# A minibinder at the helical face of a HAD-superfamily hydrolase

A histidine in a short loop, just beyond a pair of tyrosines, marks the site studied here on a HAD-superfamily hydrolase (subfamily IA, variant 1) from the Patescibacteria group. A 74-residue minibinder was varied against this surface. All structures and binding effects were computed, and however credible they seem, none was measured.

Target sequence: MKKVIIFDYDDTIVDTFSSIYDVDLQVAERLGLRRVTKEEMASLWGIPYRERIKRLHPDTDFEEHERIHFEIYDHSTTKPFEGAVGTLAYLKSKGYRLGIISSRRYKSLVGNLEYYHLSSFFECVQGEESLEYVKPDPRVFDVAIKYFGGNQGEMVYVGDHLNDFEAATKSGLDFIAITTGVHTKEDFQRAGCKKIIESLSELRNIL

Starting binder: MDREEAKEFIEEKLEEYLDEDEREWFDKVIKKNPEILEKMIERIESGKGRGEQHSIFMKLLVQAFLEFPDELPF

Predicted structure:
């Protein structure tokens, strides 16, 4: 029986990719950088922001890119998917404990949670700066496993990326894929993932 | 914003954030508890710009979900 649900955040709870792509196009225009295609950015979606920018714009000063990005960024553009808020409330009402492990910078993650008044749903919230390891390394879950009492069989990770699946599987957590990010149902099936949903509201049917 | 504009704002945000099941939940909750919608309207009317109005909407929506989870259609 599951008692703990840990979520990725971007493209799992909030709709992020298209929004950040648009912000980064504006940063590129402002810095005189080439226009990256959606396909190029999607191929690097899921790796840390610094590394993504290093690959897309190898000659640019990351700190300057970051500064302009956060001048433009607006929390309202990364909004909860339909069905997310009601599902989080439902899960809390059933006694589940909820956590977040995200590659998003911690301040940005907490700010977005506060903007949408979602902070009270979650405990053990970890962003990029709080993680010693990054997905797909399974040790990314070590802090959360300890925090929630050390029973991986009562825990499930919900994420939108194949890195999420790999990390969870190797850590002994059950995994539920959501297809709201860059990977398709077919991608998850080919990787061996058996539990695949198209929206968070479907969690009510499989937990 | 005036009262009618506040109602339109609420409708816009319900369509933006709620799926079909959650919209049915909301309609059921406010039918039984009309003060919830009235409070939303009044607070949004007095909000100082769309950012504050959005925050008021989200806060009250989350509070309603937490108070009435049994009305969800599951």
């Amino acid at each position: 029986m599951k008692k703990v649900i840990i979520f990725d955040y971007d493209d799992t709870i909030v709709d992020t990719f298209s929004s950040i792509y648009d912000v980064d196009l504006q940063v590129a225009e402002r810095l005189g950088l080439r226009r990256v295609t959606k396909e190029e950015m999607a191929s690097l979606w899921g790796i840390p922001y610094r590394e993504r920018i290093k690959r897309l714009h190898p000659d640019t000063d990351f700190e300057e890119h970051e500064r302009i990005h956060f001048e433009i960024y607006d929390h309202s553009t990364t909004k909860p998917f339909e069905g997310a808020v009601g599902t989080l409330a439902y899960l809390k009402s059933k006694g589940y404990r909820l956590g977040i492990i995200s590659s998003r910078r911690y301040k940005s993650l907490v700010g977005n949670l506060e903007y949408y008044h979602l902070s009270s749903f979650f405990e053990c919230v970890q962003g990029e700066e709080s993680l010693e390891y990054v997905k797909p390394d399974p040790r990314v879950f070590d802090v959360a496993i300890k925090y929630f009492g050390g029973n991986q069989g009562e825990m499930v990770y919900v994420g939108d990326h194949l890195n999420d699946f790999e990390a969870a599987t190797k850590s002994g957590l059950d995994f539920i894929a959501i297809t709201t990010g860059v990977h398709t149902k077919e991608d998850f099936q080919r990787a061996g993932c058996k539990k695949i949903i198209e929206s968070l509201s479907e969690l009510r049917n499989i937990l | 914003m005036d009262r009618e504009e506040a109602k339109e704002f609420i409708e816009e945000k319900l369509e933006e954030y709620l799926d079909e099941d959650e919209r049915e939940w909301f309609d059921k909750v406010i039918k039984k508890n009309p003060e919830i919608l009235e409070k939303m309207i009044e607070r949004i009317e007095s909000g100082k710009g769309r950012g504050e109005q959005h925050s008021i909407f989200m806060k009250l929506l989350v509070q309603a979900f937490l108070e009435f989870p049994d009305e969800l259609p599951f």

Below, residues numbered up to 74 belong to the binder and all higher numbers to the target. Each candidate was made from, and compared with, the best design so far, called the incumbent.

## The Lys79 and His117 loops

Glu16Tyr + Leu18Arg + Ser55Gln was predicted to bind far worse than the starting design, and no reliable complex emerged. Glu16, in the binder's first helix, had formed a salt bridge with the target's Lys79, which tyrosine cannot do. Ser55, in the fourth helix, had hydrogen-bonded to His117, where glutamine may be too long. Leu18 had only grazed Glu82.

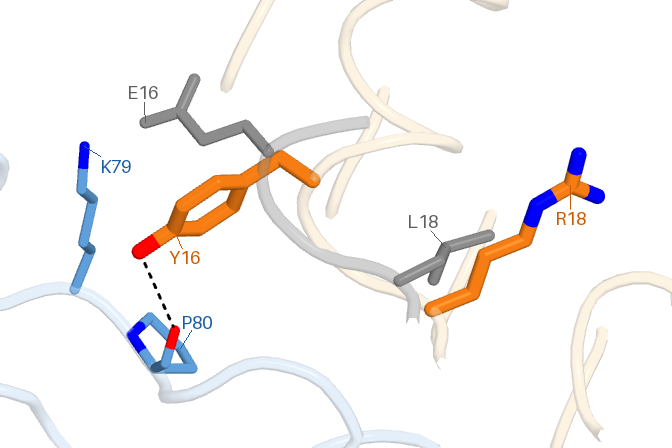
Glu16Tyr and Leu18Arg near Lys79 and Pro80, with old side chains in gray, new ones in orange and target residues in blue. These views use one predicted model apiece and draw its polar contacts as dashes; the text follows the consensus of the predictions, so the two can differ.

For Tyr17Phe + Pro69Phe, predicted binding was worse. Tyr17 had rested against Lys79, Pro80 and Tyr116; phenylalanine lost Lys79 but made a backbone hydrogen bond with Gly83. Phe69 reached only Ser93, as proline had, so its extra bulk found no new partner, while the binder's Glu22 lost part of its hold on Gly83 and Gly86.

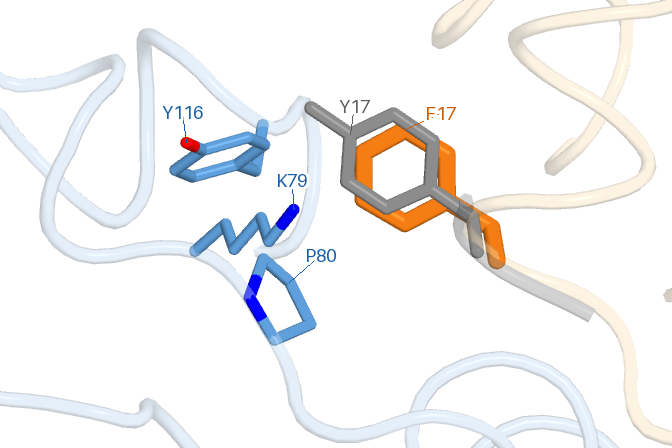
Tyr17Phe beside Lys79, Pro80 and Tyr116.

Glu15Asn + Asp19Thr + Phe74Tyr left predicted binding about the same. The C-terminal tyrosine extended beyond Arg204 to Gly86, Tyr90 and Ser201, Thr19 settled against Glu82, and position 15 remained peripheral. These gains may have been offset as Tyr17 left Lys79 and Glu22 left Gly83.

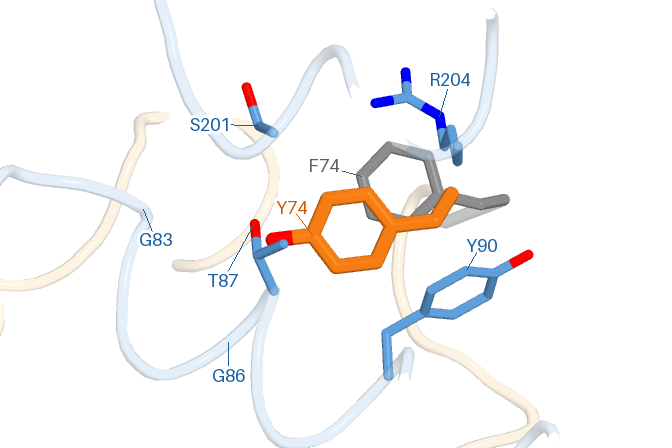
Phe74Tyr with Gly86, Tyr90, Ser201 and Arg204.

Tyr17Asn + Leu18His + Ser55Arg was expected to bind far worse, and its placement was uncertain. Asparagine removed the ring that had covered Pro80, and arginine put a long, charged chain where serine had bonded to His117. Either could have unseated the binder.

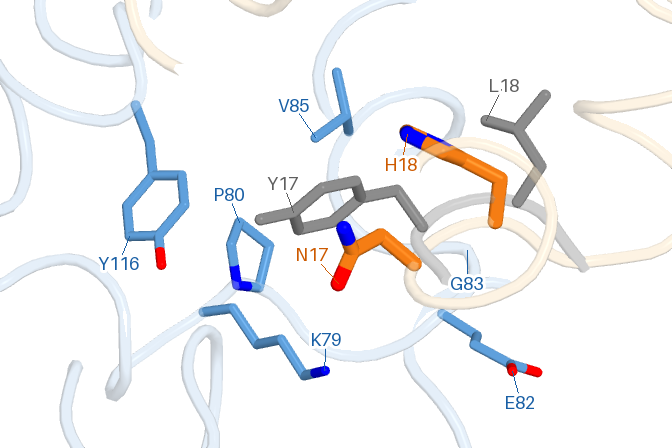
Tyr17Asn and Leu18His near Lys79, Pro80, Glu82 and Tyr116.

## The Val85 to Ser93 helix and its flanks

The model had Lys59Met + Phe65Met + Phe74Leu binding worse. Both methionines, in the fourth helix, kept their predecessors' partners: His117 for position 59, and Val85, Gly86 and Ala89 for position 65. Leu74, however, only brushed Arg204, suggesting that a ring lies better against this arginine. Glu22 also lost its hold on Gly86.

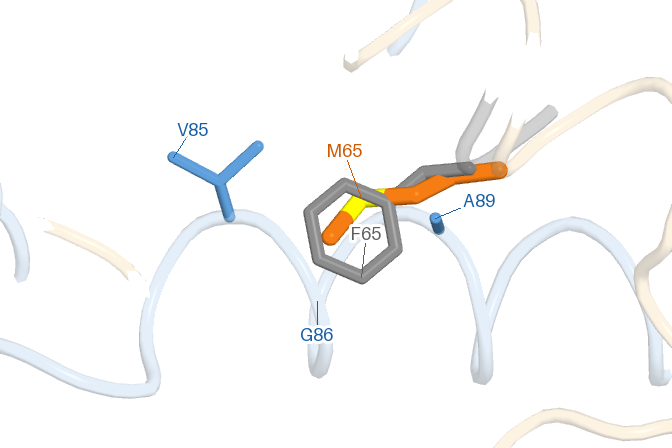
Phe65Met against Val85, Gly86 and Ala89.

Tyr17Glu + Phe65Tyr + Phe74Leu was predicted to bind far worse, with no dependable model of the complex. It replaced the ring beside Pro80 with a charge, removed the ring on Arg204, and brought a hydroxyl to the nonpolar patch around Val85. Their separate costs could not be distinguished.

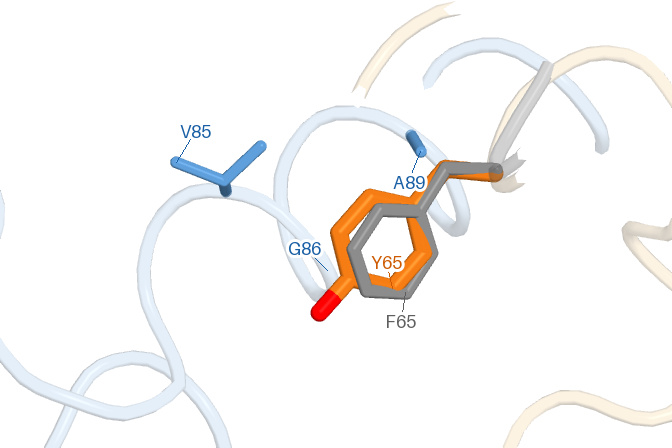
Phe65Tyr beside Val85, Gly86 and Ala89.

With Tyr17Phe + Leu66Tyr, computed binding was far worse and the binder found no convincing position. Leu66, in the fourth helix, had lain against the target's Phe121. Because Phe17 had earlier allowed a complex, suspicion fell on Tyr66, whose hydroxyl may be poorly accommodated there.

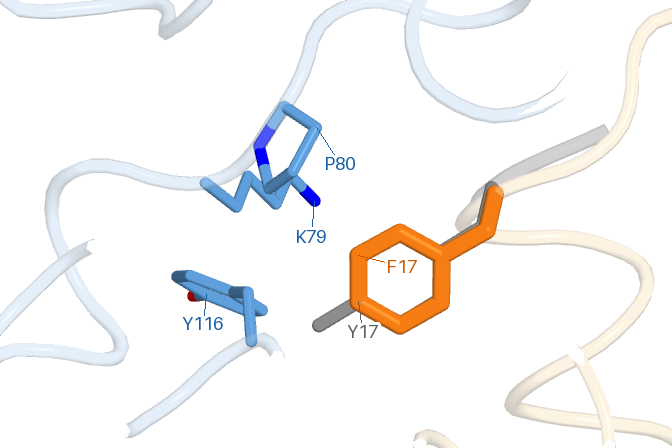
Tyr17Phe near Lys79, Pro80 and Tyr116.

His54Ile + Lys59Arg + Leu72Phe was predicted to bind far better and became the incumbent. In the fourth helix, Ile54 kept Tyr115 but gave up Tyr116, and Arg59 stayed on His117. Phe72, in the tail, covered Ala89 as well as Tyr90. Gly51 and Ser55 also gained hydrogen bonds to Tyr115, hinting that the helix had seated more closely, though no single mutation could be credited.

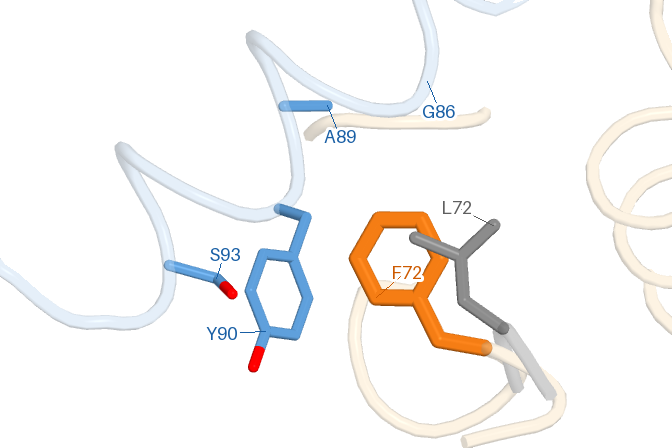
Leu72Phe with Gly86, Ala89, Tyr90 and Ser93.

## The Arg204 edge and the central helix contact

Asp19Arg + Met58Ile was expected to bind far worse than this new incumbent and gave no trustworthy complex. Asp19, in a binder loop, had touched Gly83, and arginine there might be repelled by the nearby Arg204. Branched isoleucine may also have been unable to follow methionine's path to Tyr116.

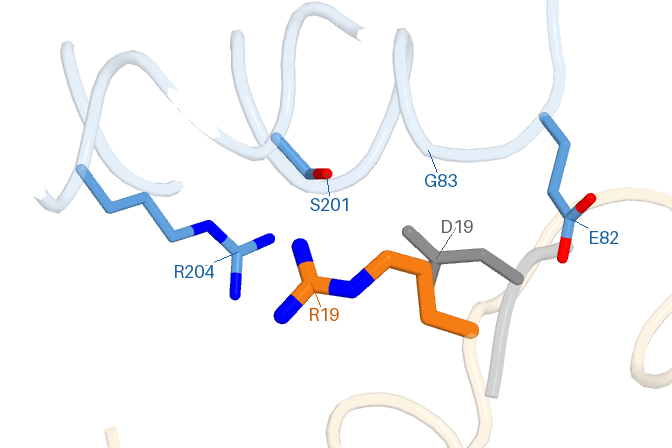
Asp19Arg near Glu82, Gly83, Ser201 and Arg204.

Glu22Ser + Leu66Phe made little difference to predicted binding, and the incumbent stayed. Serine, in the second helix, was too short to keep glutamate's hydrogen bonds to the Gly83 and Gly86 backbone. Phe66 added Ser120 to the Phe121 contact, and Asp19 bonded to Ser201, perhaps in compensation. Position 66 could evidently accept a nonpolar ring.

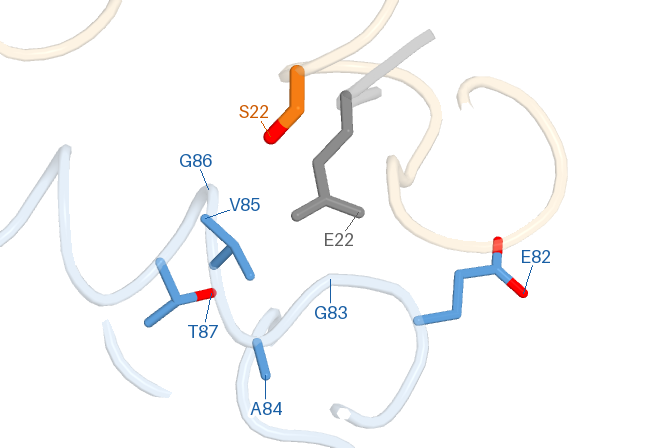
Glu22Ser beside Gly83 and Gly86.

Modelled binding was far worse for Glu16Gln + Phe65Trp, which could not be placed reliably. Glutamine removed the charge that paired with Lys79, while tryptophan may have been too large for the shallow surface of Val85, Gly86 and Ala89.

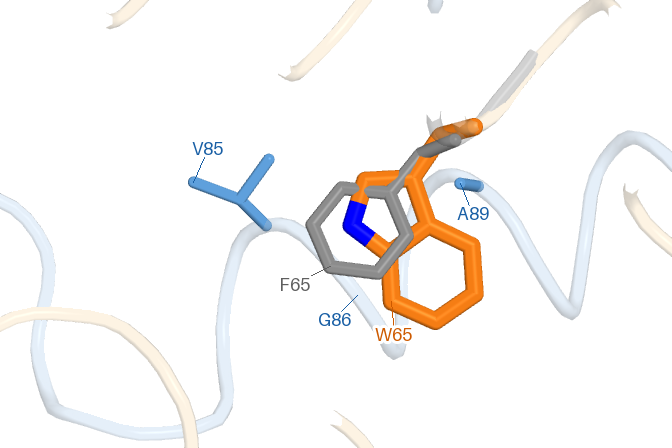
Phe65Trp over Val85, Gly86 and Ala89.

Glu15Asp + Phe74Tyr was predicted to bind about as well as the incumbent, which was retained. Position 15 still only skimmed Glu82. Tyr74 lost phenylalanine's contacts with Tyr90 and Arg204, but Phe72 moved onto Arg204, so the tail's rings may substitute for one another.

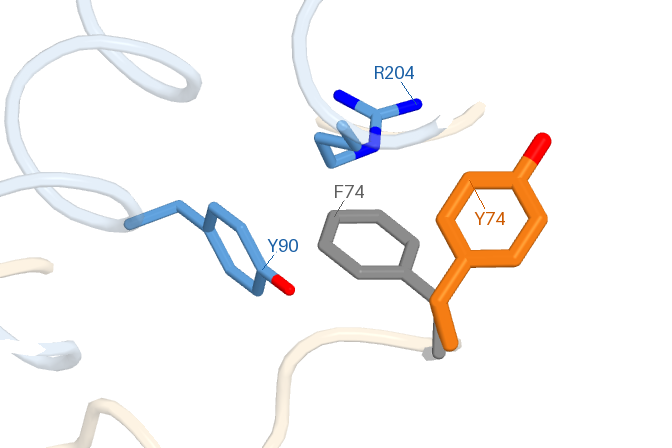
Phe74Tyr near Tyr90 and Arg204.

Phe65Leu + Pro69Met was predicted to bind better and took over as incumbent. Leucine covered Val85, Gly86 and Ala89 with less bulk, while flexible Met69 reached Ala89 and Tyr90 in addition to Ser93. Asp19 gained a hydrogen bond to Ser201 and a salt bridge with Arg204, and Tyr17 traded Tyr116 for a backbone bond with Gly83. Glu22 lost its bonds to the target backbone. The pair plausibly let the two helices nest more closely.

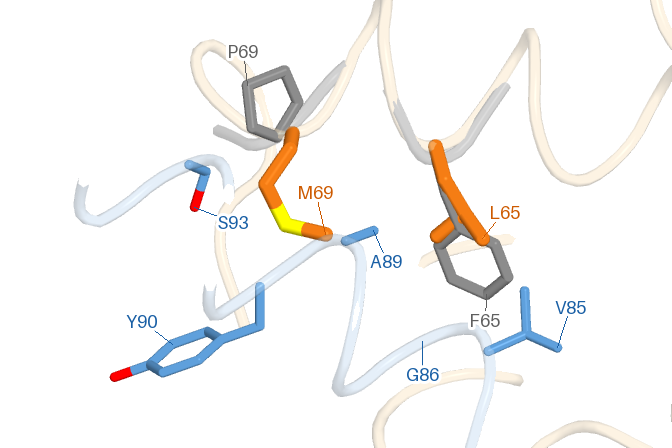
Phe65Leu and Pro69Met along Val85, Gly86, Ala89, Tyr90 and Ser93.

## Pro80, Tyr115 and the rim of the site

Tyr17Gln + Glu22Ser was computed to bind worse than that design. Gln17 kept tyrosine's contacts with Pro80 and Gly83 and even added a hydrogen bond to the Pro80 backbone. Ser22, however, gave up the salt bridge that Glu22 now made with Arg204, which may explain why this mutation appeared less well tolerated than before.

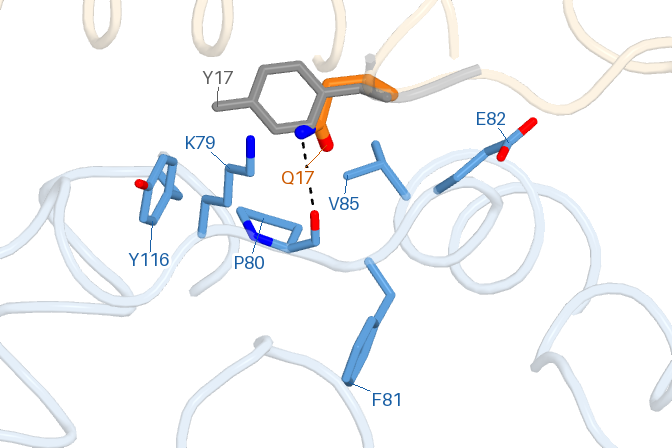
Tyr17Gln with Lys79, Pro80, Glu82 and Tyr116.

For Glu22Ser + Ile54Met, the prediction was far worse binding. Serine offered Arg204 a hydrogen bond in place of the salt bridge, and Met54 left Tyr115 and scarcely reached Tyr116. Across the interface, Glu16 no longer packed against Lys79 and Tyr17 lost its bond to Gly83. Compact isoleucine may hold its end of the helix more firmly than methionine.

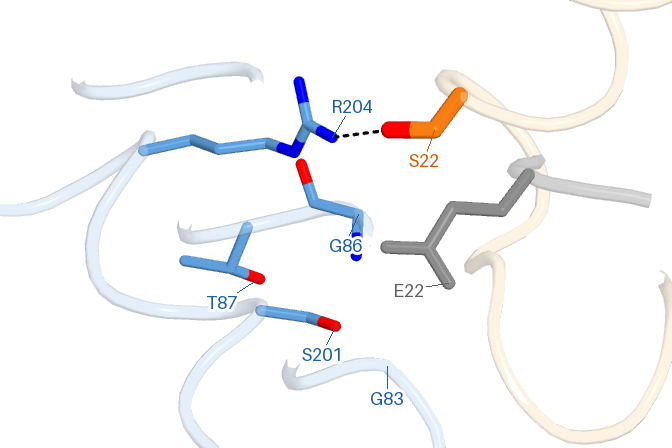
Glu22Ser near Gly83, Gly86, Ser201 and Arg204.

Gly51Met + Leu65Lys was predicted to bind far worse, leaving no credible complex. Gly51 had bonded through its backbone to Tyr115, a close approach that a side chain could obstruct. Lysine also brought a charge to the nonpolar patch that Leu65 had covered.

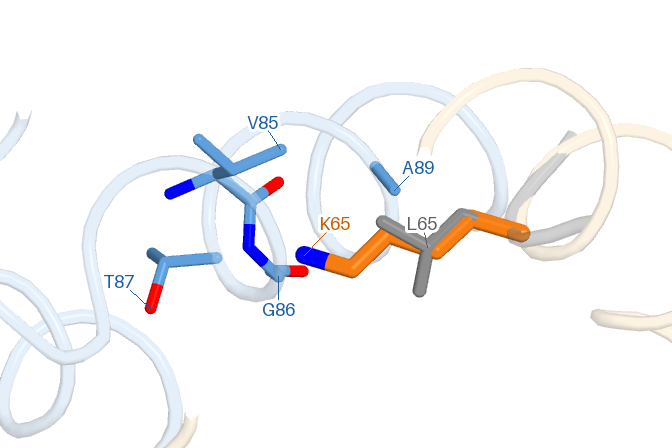
Leu65Lys, laid onto the earlier design's pose, beside Val85, Gly86 and Ala89.

Expected binding was far worse for Tyr17His + Ser55Asn. His17 retained Pro80 and Gly83, and Asn55 still hydrogen-bonded to Tyr115 and His117, although it lost serine's packing on Tyr115 and backbone bond to His117. These modest differences did not readily explain so large a decline.

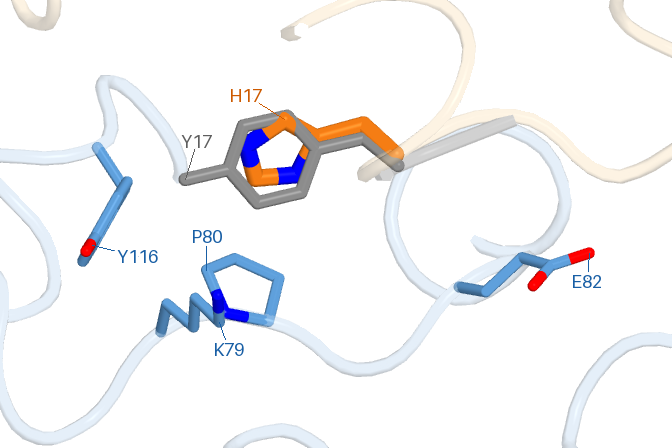
Tyr17His beside Lys79, Pro80, Glu82 and Tyr116.

Tyr17His + Gly51Trp was predicted to bind far worse. The binder shifted, neither new residue held a stable contact, Leu65 left Gly86, and Phe74 left both Gly86 and Arg204. Since His17 had stayed in place in the preceding candidate, tryptophan crowding Tyr115 was the likelier cause of the displacement.

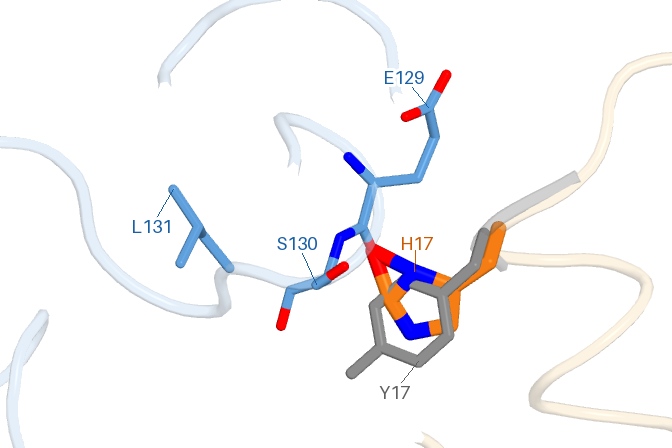
Tyr17His, with the old binder laid onto the new pose, near Glu129, Ser130 and Leu131.

## The resulting interface

The best design overall carried His54Ile + Lys59Arg + Phe65Leu + Pro69Met + Leu72Phe. It was predicted to bind far better than the starting design, with a confidently modelled interface.

Final binder: MDREEAKEFIEEKLEEYLDEDEREWFDKVIKKNPEILEKMIERIESGKGRGEQISIFMRLLVQALLEFMDEFPF

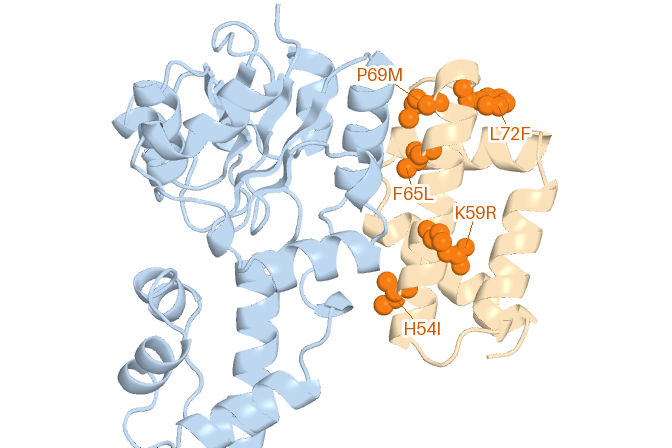
The whole final complex, with the target in pale blue, the binder in pale orange and side chains that differ from the start as orange spheres.

Because mutations were always combined, the preferences at individual positions remain inferences. The predictions favored a fourth helix with nonpolar side chains along the target's helical face: Met58 on Val85 and Tyr116, Val62 and Leu66 on Phe121, Leu65 over Gly86, and Met69 reaching Ala89 and Tyr90. Toward Tyr115 and His117, they favored glycine at 51, isoleucine at 54, a small hydrogen-bonding serine at 55 and arginine at 59.

Around this core, the models preferred acidic residues, with Glu16 facing Lys79 and Asp19 and Glu22 facing Arg204, together with tyrosine at 17 against Pro80 and aromatic rings at 72 and 74. Position 15 appeared permissive. The predictions argued against enlarging 51 or 55, replacing Tyr17, putting a positive charge at 19, using tyrosine at 66, or placing a charged residue or a ring larger than phenylalanine at 65.